# Nanobody variants against a plant ubiquitin-like protein

The target was the ubiquitin-like domain-containing protein from Mesangiospermae.

Target sequence: MIEVVLNDRLGKKVRVKCNDDDTIGDLKKLVAAQTGTRADKIRIQKWYTIYKDHITLKDYEIHDGMGLELYYN

Starting nanobody, numbered sequentially along the chain: AVQLQASGGGFVQPGGSLRLSCAASGFDFRNLYSGWFRQAPGKEREFVSSINWGGSMTNYADSVKGRFTISRDNSKNTVYLQMNSLRAEDTATYYCAKAVEDYYGNPEQYWGQGTQVTVSS

Backbone model:
Amino acid sequence: MIEVVLNDRLGKKVRVKCNDDDTIGDLKKLVAAQTGTRADKIRIQKWYTIYKDHITLKDYEIHDGMGLELYYN
Amino acid sequence: AVQLQASGGGFVQPGGSLRLSCAASGFDFRNLYSGWFRQAPGKEREFVSSINWGGSMTNYADSVKGRFTISRDNSKNTVYLQMNSLRAEDTATYYCAKAVEDYYGNPEQYWGQGTQVTVSS
Repeated sequence: MIEVVLNDRLGKKVRVKCNDDDTIGDLKKLVAAQTGTRADKIRIQKWYTIYKDHITLKDYEIHDGMGLELYYN
Repeated sequence: AVQLQASGGGFVQPGGSLRLSCAASGFDFRNLYSGWFRQAPGKEREFVSSINWGGSMTNYADSVKGRFTISRDNSKNTVYLQMNSLRAEDTATYYCAKAVEDYYGNPEQYWGQGTQVTVSS
């Protein structure tokens, strides 16, 4: 169980508890539920890496407390 | 403070190879990504390649895929860019950069001094 912090372009933070075995797609569904958006409208990235839906948080080395960048398509 | 030192640039003929190095010092931050960027005269700086801390996830600009390889040696705190099959279009100043989190989880990034790569017949 880890908590990730998603930061949108307006500076708002969304804190999501998840498992490192979850995929980015799973994380997007959790974010969508908390924000009232659709998972397929969400892009998550960090620096120059856009995170792909089928890859796990663990494989991307996403750690507890890590800040991620949140964009809506 | 974090310092990044890029080196290994030079003159090379088309089809040649160069290896760039980016040594970092002065760390207190959680390292996330390292990357290479380049800027030719009269052009905007462009992304070349990036690598995560563990080295398992790499990205490349389409223009360099198959020719450039990013790697890292964490014991030396150094990131490398192996550039093969160099073309005139690769001529640019190459910069290394690092993305980190500070103690509070805030994003920060650092840039090194550039190293010149010139590909000319």

All structures and effects on binding were predicted by a model rather than measured.

## Variant 1: P107E/Q109E

In the binder's CDR3 loop, Pro107 only grazed target Lys46, while Gln109 hydrogen-bonded to target Trp47. The predicted effect of P107E/Q109E was favorable for binding, and this variant became the current lead.

Glu107 formed a salt bridge with Lys46, and Glu109 both hydrogen-bonded to Trp47 and rested against it. Charge pairing probably helped, although the two changes were not tested separately.

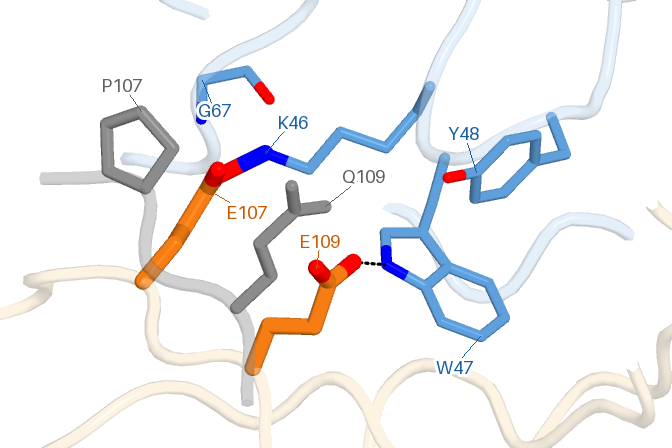
P107E/Q109E, with old side chains in gray, new ones in orange, and target Lys46, Trp47, Tyr48 and Gly67 in blue. Here and below, any dashes link polar atoms that lie close in one sampled model; the description keeps to bonds found in a majority of the models.

## Variant 2: M57L

Met57 in CDR2 lay against target Ile55, Asp59 and Tyr60. With M57L introduced, predicted affinity fell.

Leucine retained only Tyr60, and neighboring binder residues lost hydrogen bonds to target Asp59 and Glu61. Its shorter, branched side chain apparently could not span the patch.

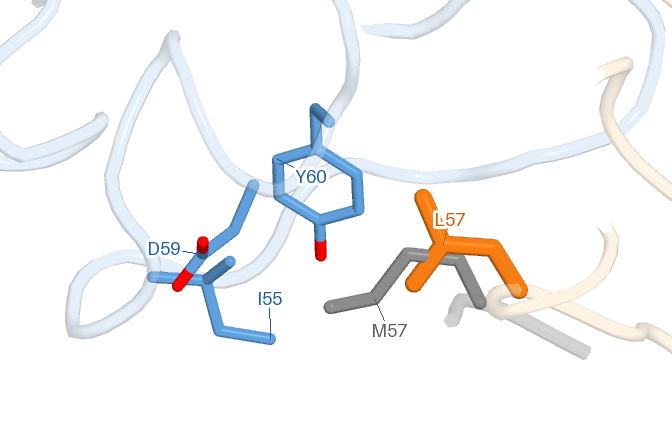
M57L beside target Ile55, Asp59 and Tyr60.

## Variant 3: R30S/N52K

Arg30 in CDR1 hydrogen-bonded to target His63, and Asn52 in CDR2 to target Glu61. In this model, R30S/N52K appeared to leave the nanobody far worse at binding.

No reliable arrangement of the complex emerged. Despite its complementary charge, lysine may have been too long for the space by Glu61, while serine probably could not reach His63.

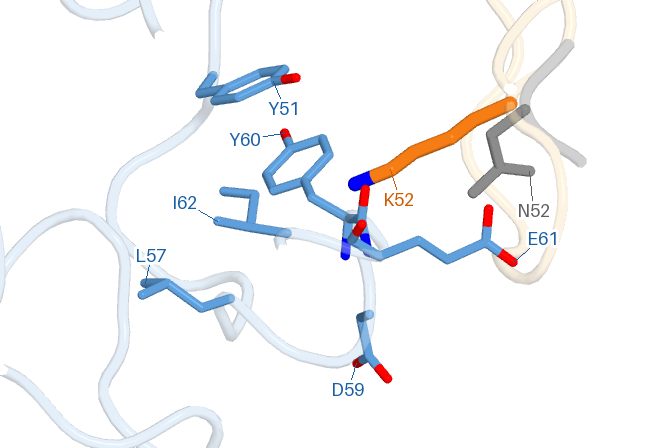
N52K overlaid on the current lead's pose, near target Asp59, Tyr60 and Glu61.

## Variant 4: Y33S/N52S

Tyr33 in CDR1 touched target Trp47 and Thr49 and hydrogen-bonded to Tyr51, while binder Asn52 engaged target Glu61. With both changed to serine, the nanobody was expected to bind far worse.

The model could not place it with confidence. Losing the aromatic ring was a plausible cause, but N52S may have contributed.

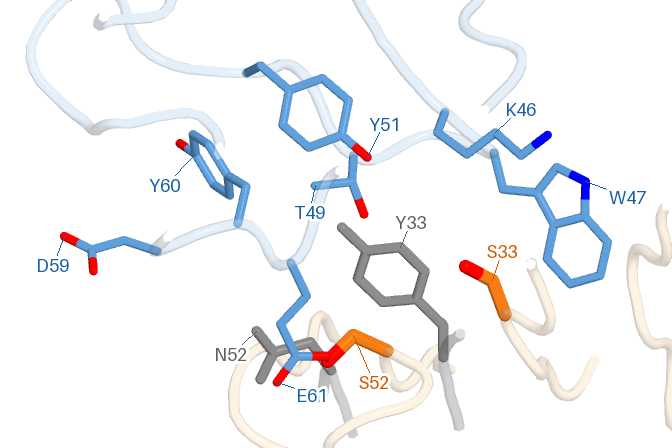
Y33S/N52S with target Trp47, Thr49, Tyr51 and Glu61.

## Variant 5: G35Y/E109M

Binder Gly35 lightly brushed target Trp47, the hydrogen-bond partner of binder Glu109. The computed effect of G35Y/E109M on binding was strongly unfavorable.

The resulting pose was uncertain. Tyrosine may have crowded Trp47, and methionine could not be expected to replace glutamate's hydrogen bond.

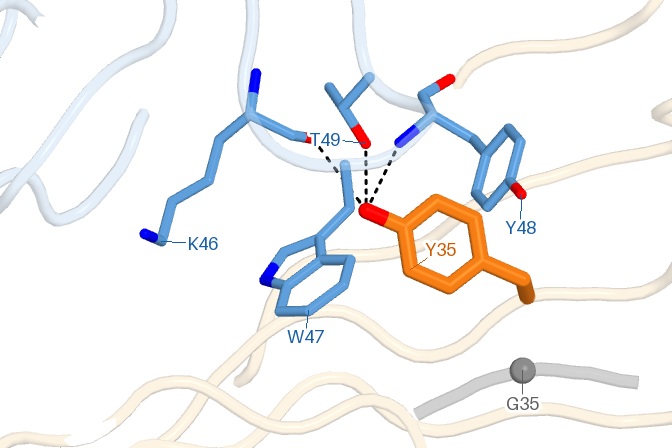
G35Y near target Lys46, Trp47, Tyr48 and Thr49.

## Variant 6: R30Q

Binder Arg30 leaned on target His63 as well as hydrogen-bonding to it. With R30Q introduced, modelled affinity dropped.

Glutamine scarcely reached the histidine, suggesting that arginine's length mattered here.

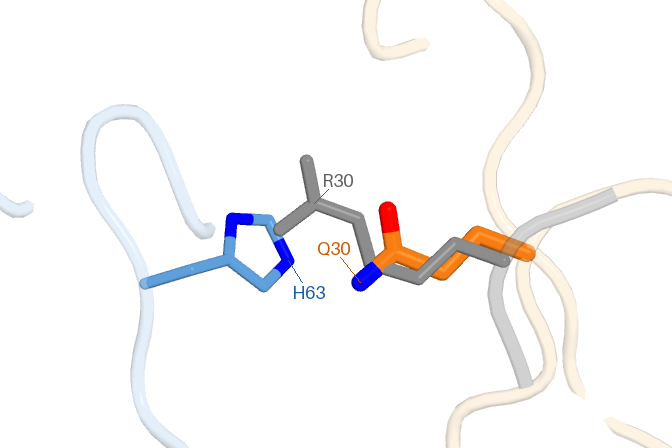
R30Q beside target His63.

## Variant 7: R30S/S34N

These CDR1 changes replaced Arg30, the partner of target His63, and Ser34, which skimmed target Trp47. In the model, R30S/S34N appeared to weaken binding.

Ser30 made no consistent target contact, and Asn34 remained marginal. Losing the His63 interaction was the likelier cause, in keeping with R30Q.

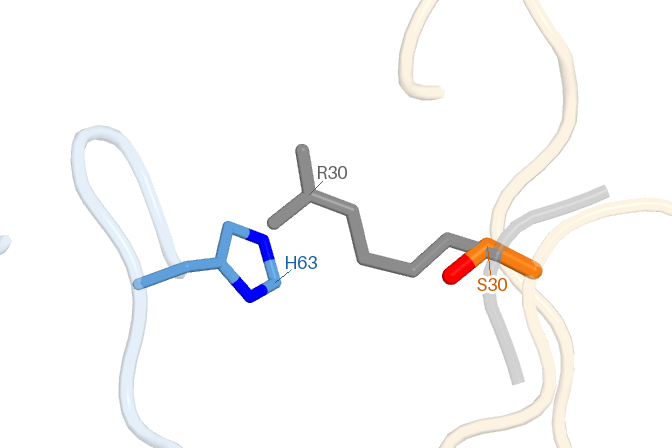
R30S beside target His63.

## Variant 8: E107N

Binder Glu107 held the salt bridge to target Lys46. If it became asparagine, the model predicted, the nanobody would bind less well.

Asn107 hydrogen-bonded to target Lys46 and Glu69 and touched Trp47, and binder Glu101 picked up a salt bridge to Lys46. However, binder Asn52 lost its hydrogen bond to target Glu61. The new contacts apparently did not repay the losses.

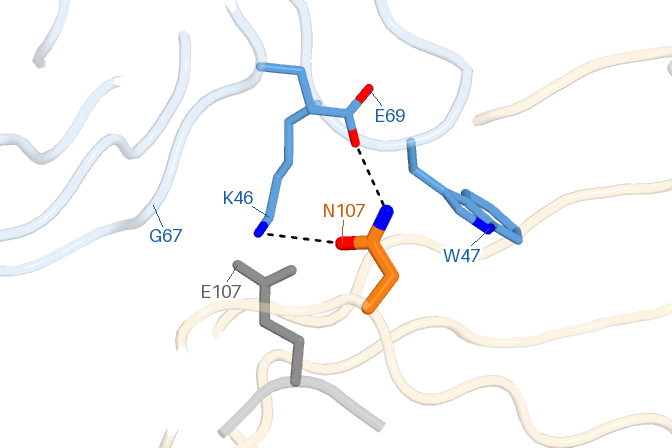
E107N among target Lys46, Trp47, Gly67 and Glu69.

## Variant 9: E107W

The same Lys46-binding glutamate was changed to tryptophan. The predicted effect was highly unfavorable for binding.

The model settled on no dependable pose. Tryptophan removed the charge, as asparagine had, and its bulk may explain the larger penalty.

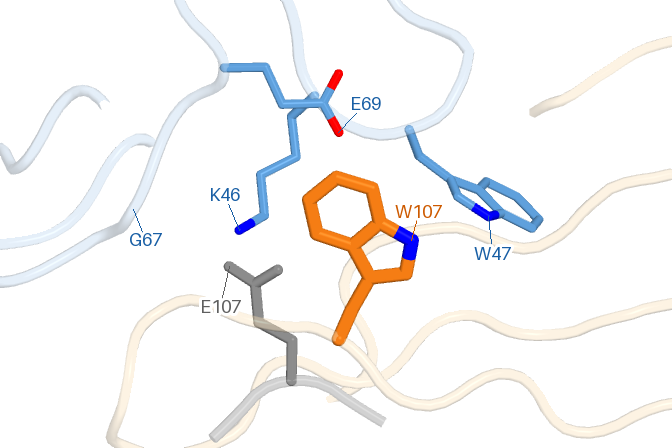
E107W among target Lys46, Trp47, Gly67 and Glu69.

## Variant 10: W53G/M57F

Binder Trp53 made a backbone hydrogen bond to target Glu61, and binder Met57 covered target Ile55, Asp59 and Tyr60. With W53G/M57F introduced, predicted affinity held roughly steady, and the current lead was retained.

Gly53 hardly contacted Glu61, but Phe57 reached all three of methionine's partners. Unlike leucine, the ring seemed large enough to span them.

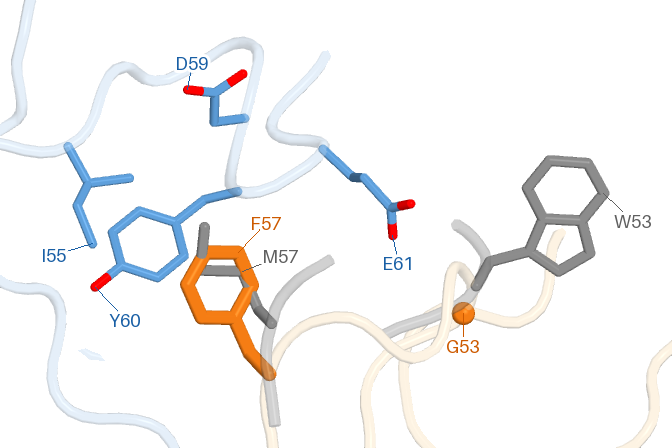
W53G/M57F with target Ile55, Asp59, Tyr60 and Glu61.

## Variant 11: N52T

Binder Asn52 sat against target Glu61 and hydrogen-bonded to it. In this model, N52T appeared to improve binding, and it joined the current lead.

Threonine preserved both interactions, while Glu61 gained hydrogen bonds from the binder's Gly55 backbone and Ser56 backbone and side chain. The compact residue probably let CDR2 close more snugly around the carboxylate.

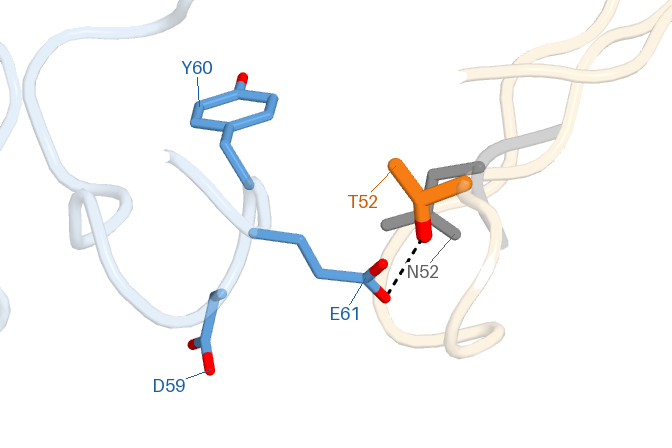
N52T beside target Asp59, Tyr60 and Glu61.

## Variant 12: Y33L/A97W

Binder Tyr33 and Ala97 both touched target Trp47, and Tyr33 also hydrogen-bonded to target Tyr51. With Y33L/A97W made, the nanobody was expected to bind much worse.

Leu33 made only glancing contacts. Trp97 met target Trp47 and Tyr48, but Trp47 lost its packing with binder Phe37 and its hydrogen bond to binder Glu109. Together, the changes seemingly distorted the pocket around Trp47.

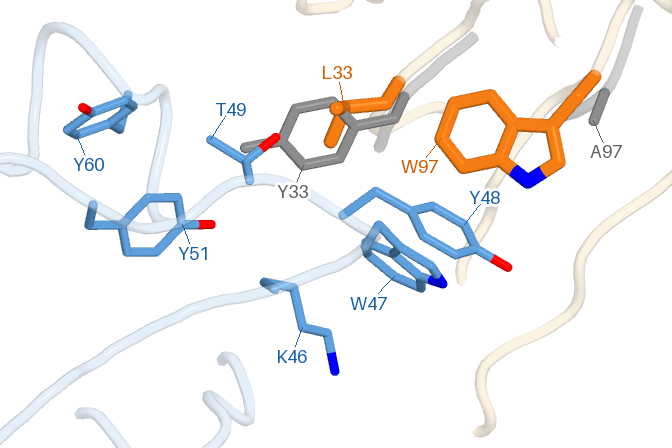
Y33L/A97W with target Trp47, Tyr48, Thr49 and Tyr51.

## Variant 13: E101Y

Glu101 in CDR3 hydrogen-bonded to target His63. The modelled effect of E101Y on binding was sharply unfavorable.

The complex was too uncertain to interpret. Losing that bond, removing a negative charge near target Lys46 or adding bulk could each have mattered.

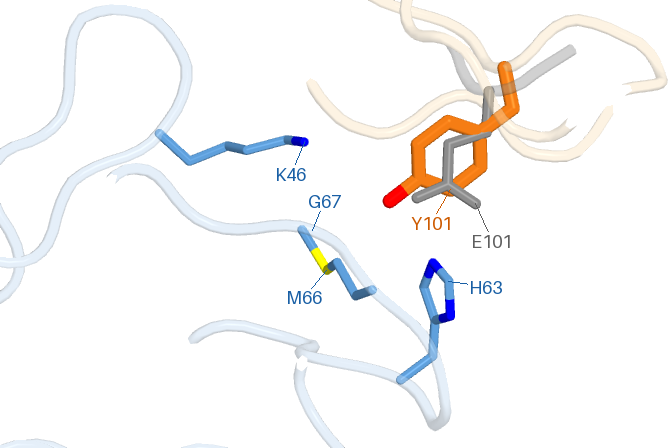
E101Y overlaid on the current lead's pose, near target Lys46, His63, Met66 and Gly67.

## Variant 14: S56Q

Binder Ser56 touched target Asp59 and hydrogen-bonded to Glu61 through both backbone and side chain. With S56Q introduced, computed affinity stayed about level, so serine was kept.

Glutamine retained the backbone bond and traded the other for one to the backbone of target Lys58, perhaps an even exchange.

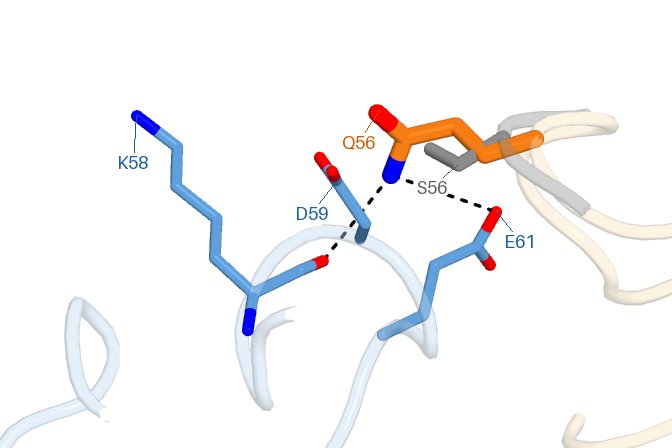
S56Q beside target Lys58, Asp59 and Glu61.

## Variant 15: A97V

Ala97 in CDR3 nestled against target Trp47. In the model, A97V appeared to leave a far poorer binder.

No trustworthy pose was found. Valine adds just two methyl groups, so the space beside Trp47 was probably already full.

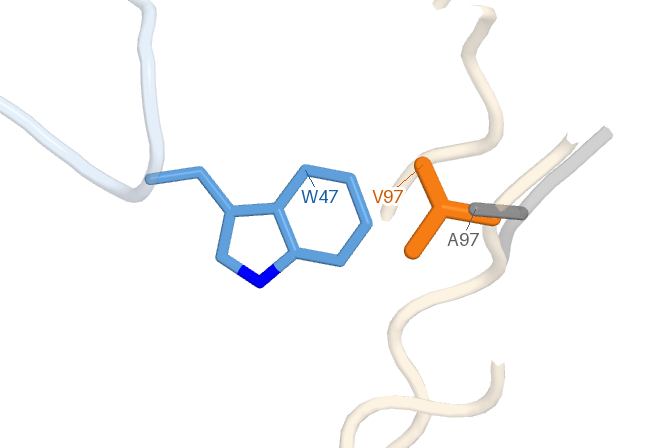
A97V beside target Trp47.

## Variant 16: L32Y

Leu32 in CDR1 made faint contact with target Lys46, His63 and Met66. If it became tyrosine, the prediction ran, binding would be weaker.

Tyr32 packed against all three, but binder Glu101 lost its hydrogen bond to His63. That loss may have outweighed the added packing.

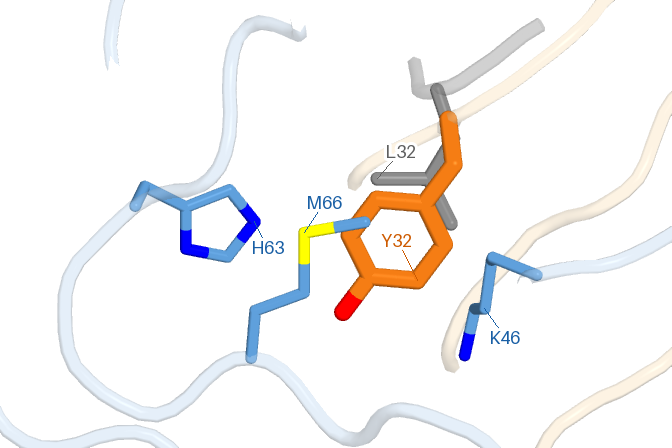
L32Y with target Lys46, His63 and Met66.

## Variant 17: A99L

Ala99 in CDR3 also bordered target Trp47. The predicted effect of A99L was favorable for binding, and it entered the current lead.

Leu99 kept that contact, binder Tyr33 gained one with target Lys46, and binder Glu107 no longer sat near the like-charged target Glu69. Fuller hydrophobic packing and less repulsion were plausible reasons.

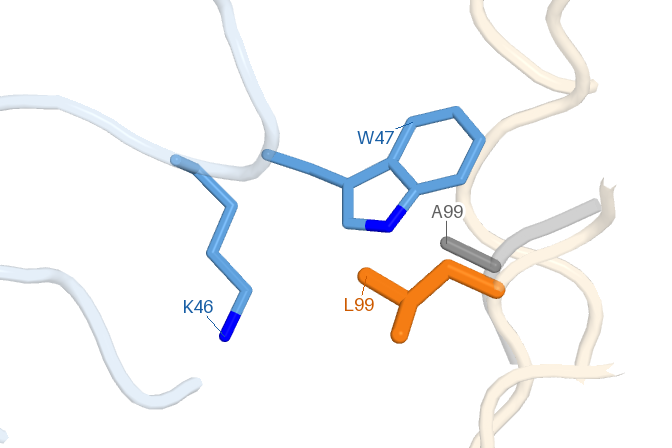
A99L beside target Lys46 and Trp47.

## Variant 18: S56T

Binder Ser56 now hydrogen-bonded to the target's Glu61 and Asp59 backbone. With S56T introduced, predicted affinity was essentially unchanged, and the change was not kept.

Threonine made the same hydrogen bonds, presumably because it retained the hydroxyl.

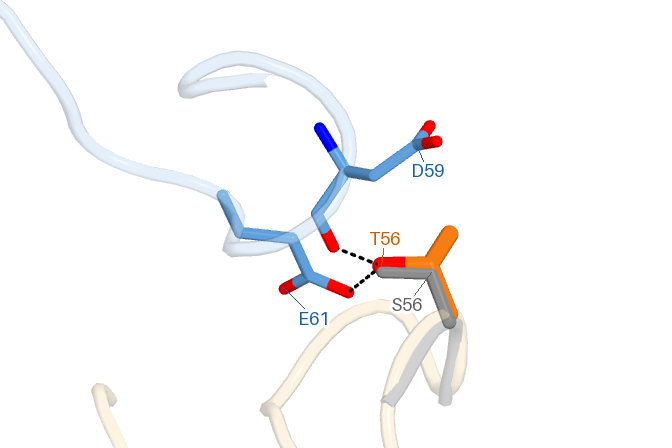
S56T beside target Asp59 and Glu61.

## The best design: N52T/A99L/P107E/Q109E

Variant 17 was the best overall and was predicted to bind far better than the start, with a confidently modelled interface.

Final sequence: AVQLQASGGGFVQPGGSLRLSCAASGFDFRNLYSGWFRQAPGKEREFVSSITWGGSMTNYADSVKGRFTISRDNSKNTVYLQMNSLRAEDTATYYCAKLVEDYYGNEEEYWGQGTQVTVSS

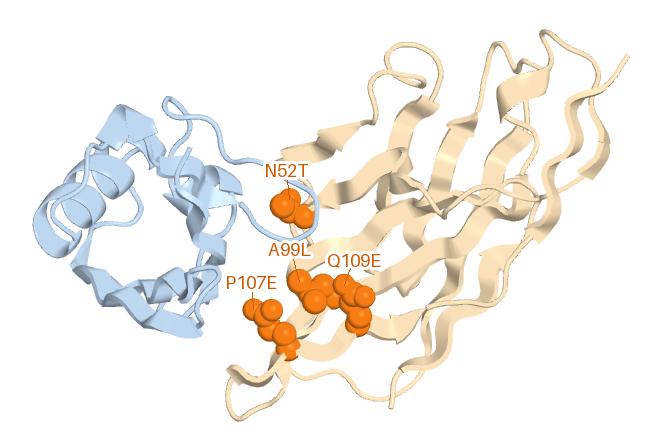
The final complex, with the target in pale blue, the binder in pale orange and the side chains changed from the start as orange spheres.

## What this target wants from a binder

The predictions favored a fitted pocket around target Trp47, lined by binder Tyr33, Phe37, Ser50, Ala97, Leu99 and Glu109, with framework Phe37 and Phe47 covering target Tyr48. Size preferences were local: position 99 benefited from leucine, whereas 97 did best as alanine.

Around that pocket, they favored glutamate at 107 for target Lys46, and long Arg30 plus acidic Glu101 for target His63. In CDR2, compact Thr52 and the following backbone cradled target Glu61. Position 56 accepted several polar side chains, while 57 suited a hydrophobic one able to span target Ile55, Asp59 and Tyr60.

The predictions argued against extra bulk at binder position 97, aromatics at 32, 101 or 107, and shorter side chains at 30. Replacing Tyr33 or enlarging Gly35 also looked risky, although both were tested only alongside other changes. Added contacts were no guarantee of better predicted binding when they cost an existing hydrogen bond or salt bridge.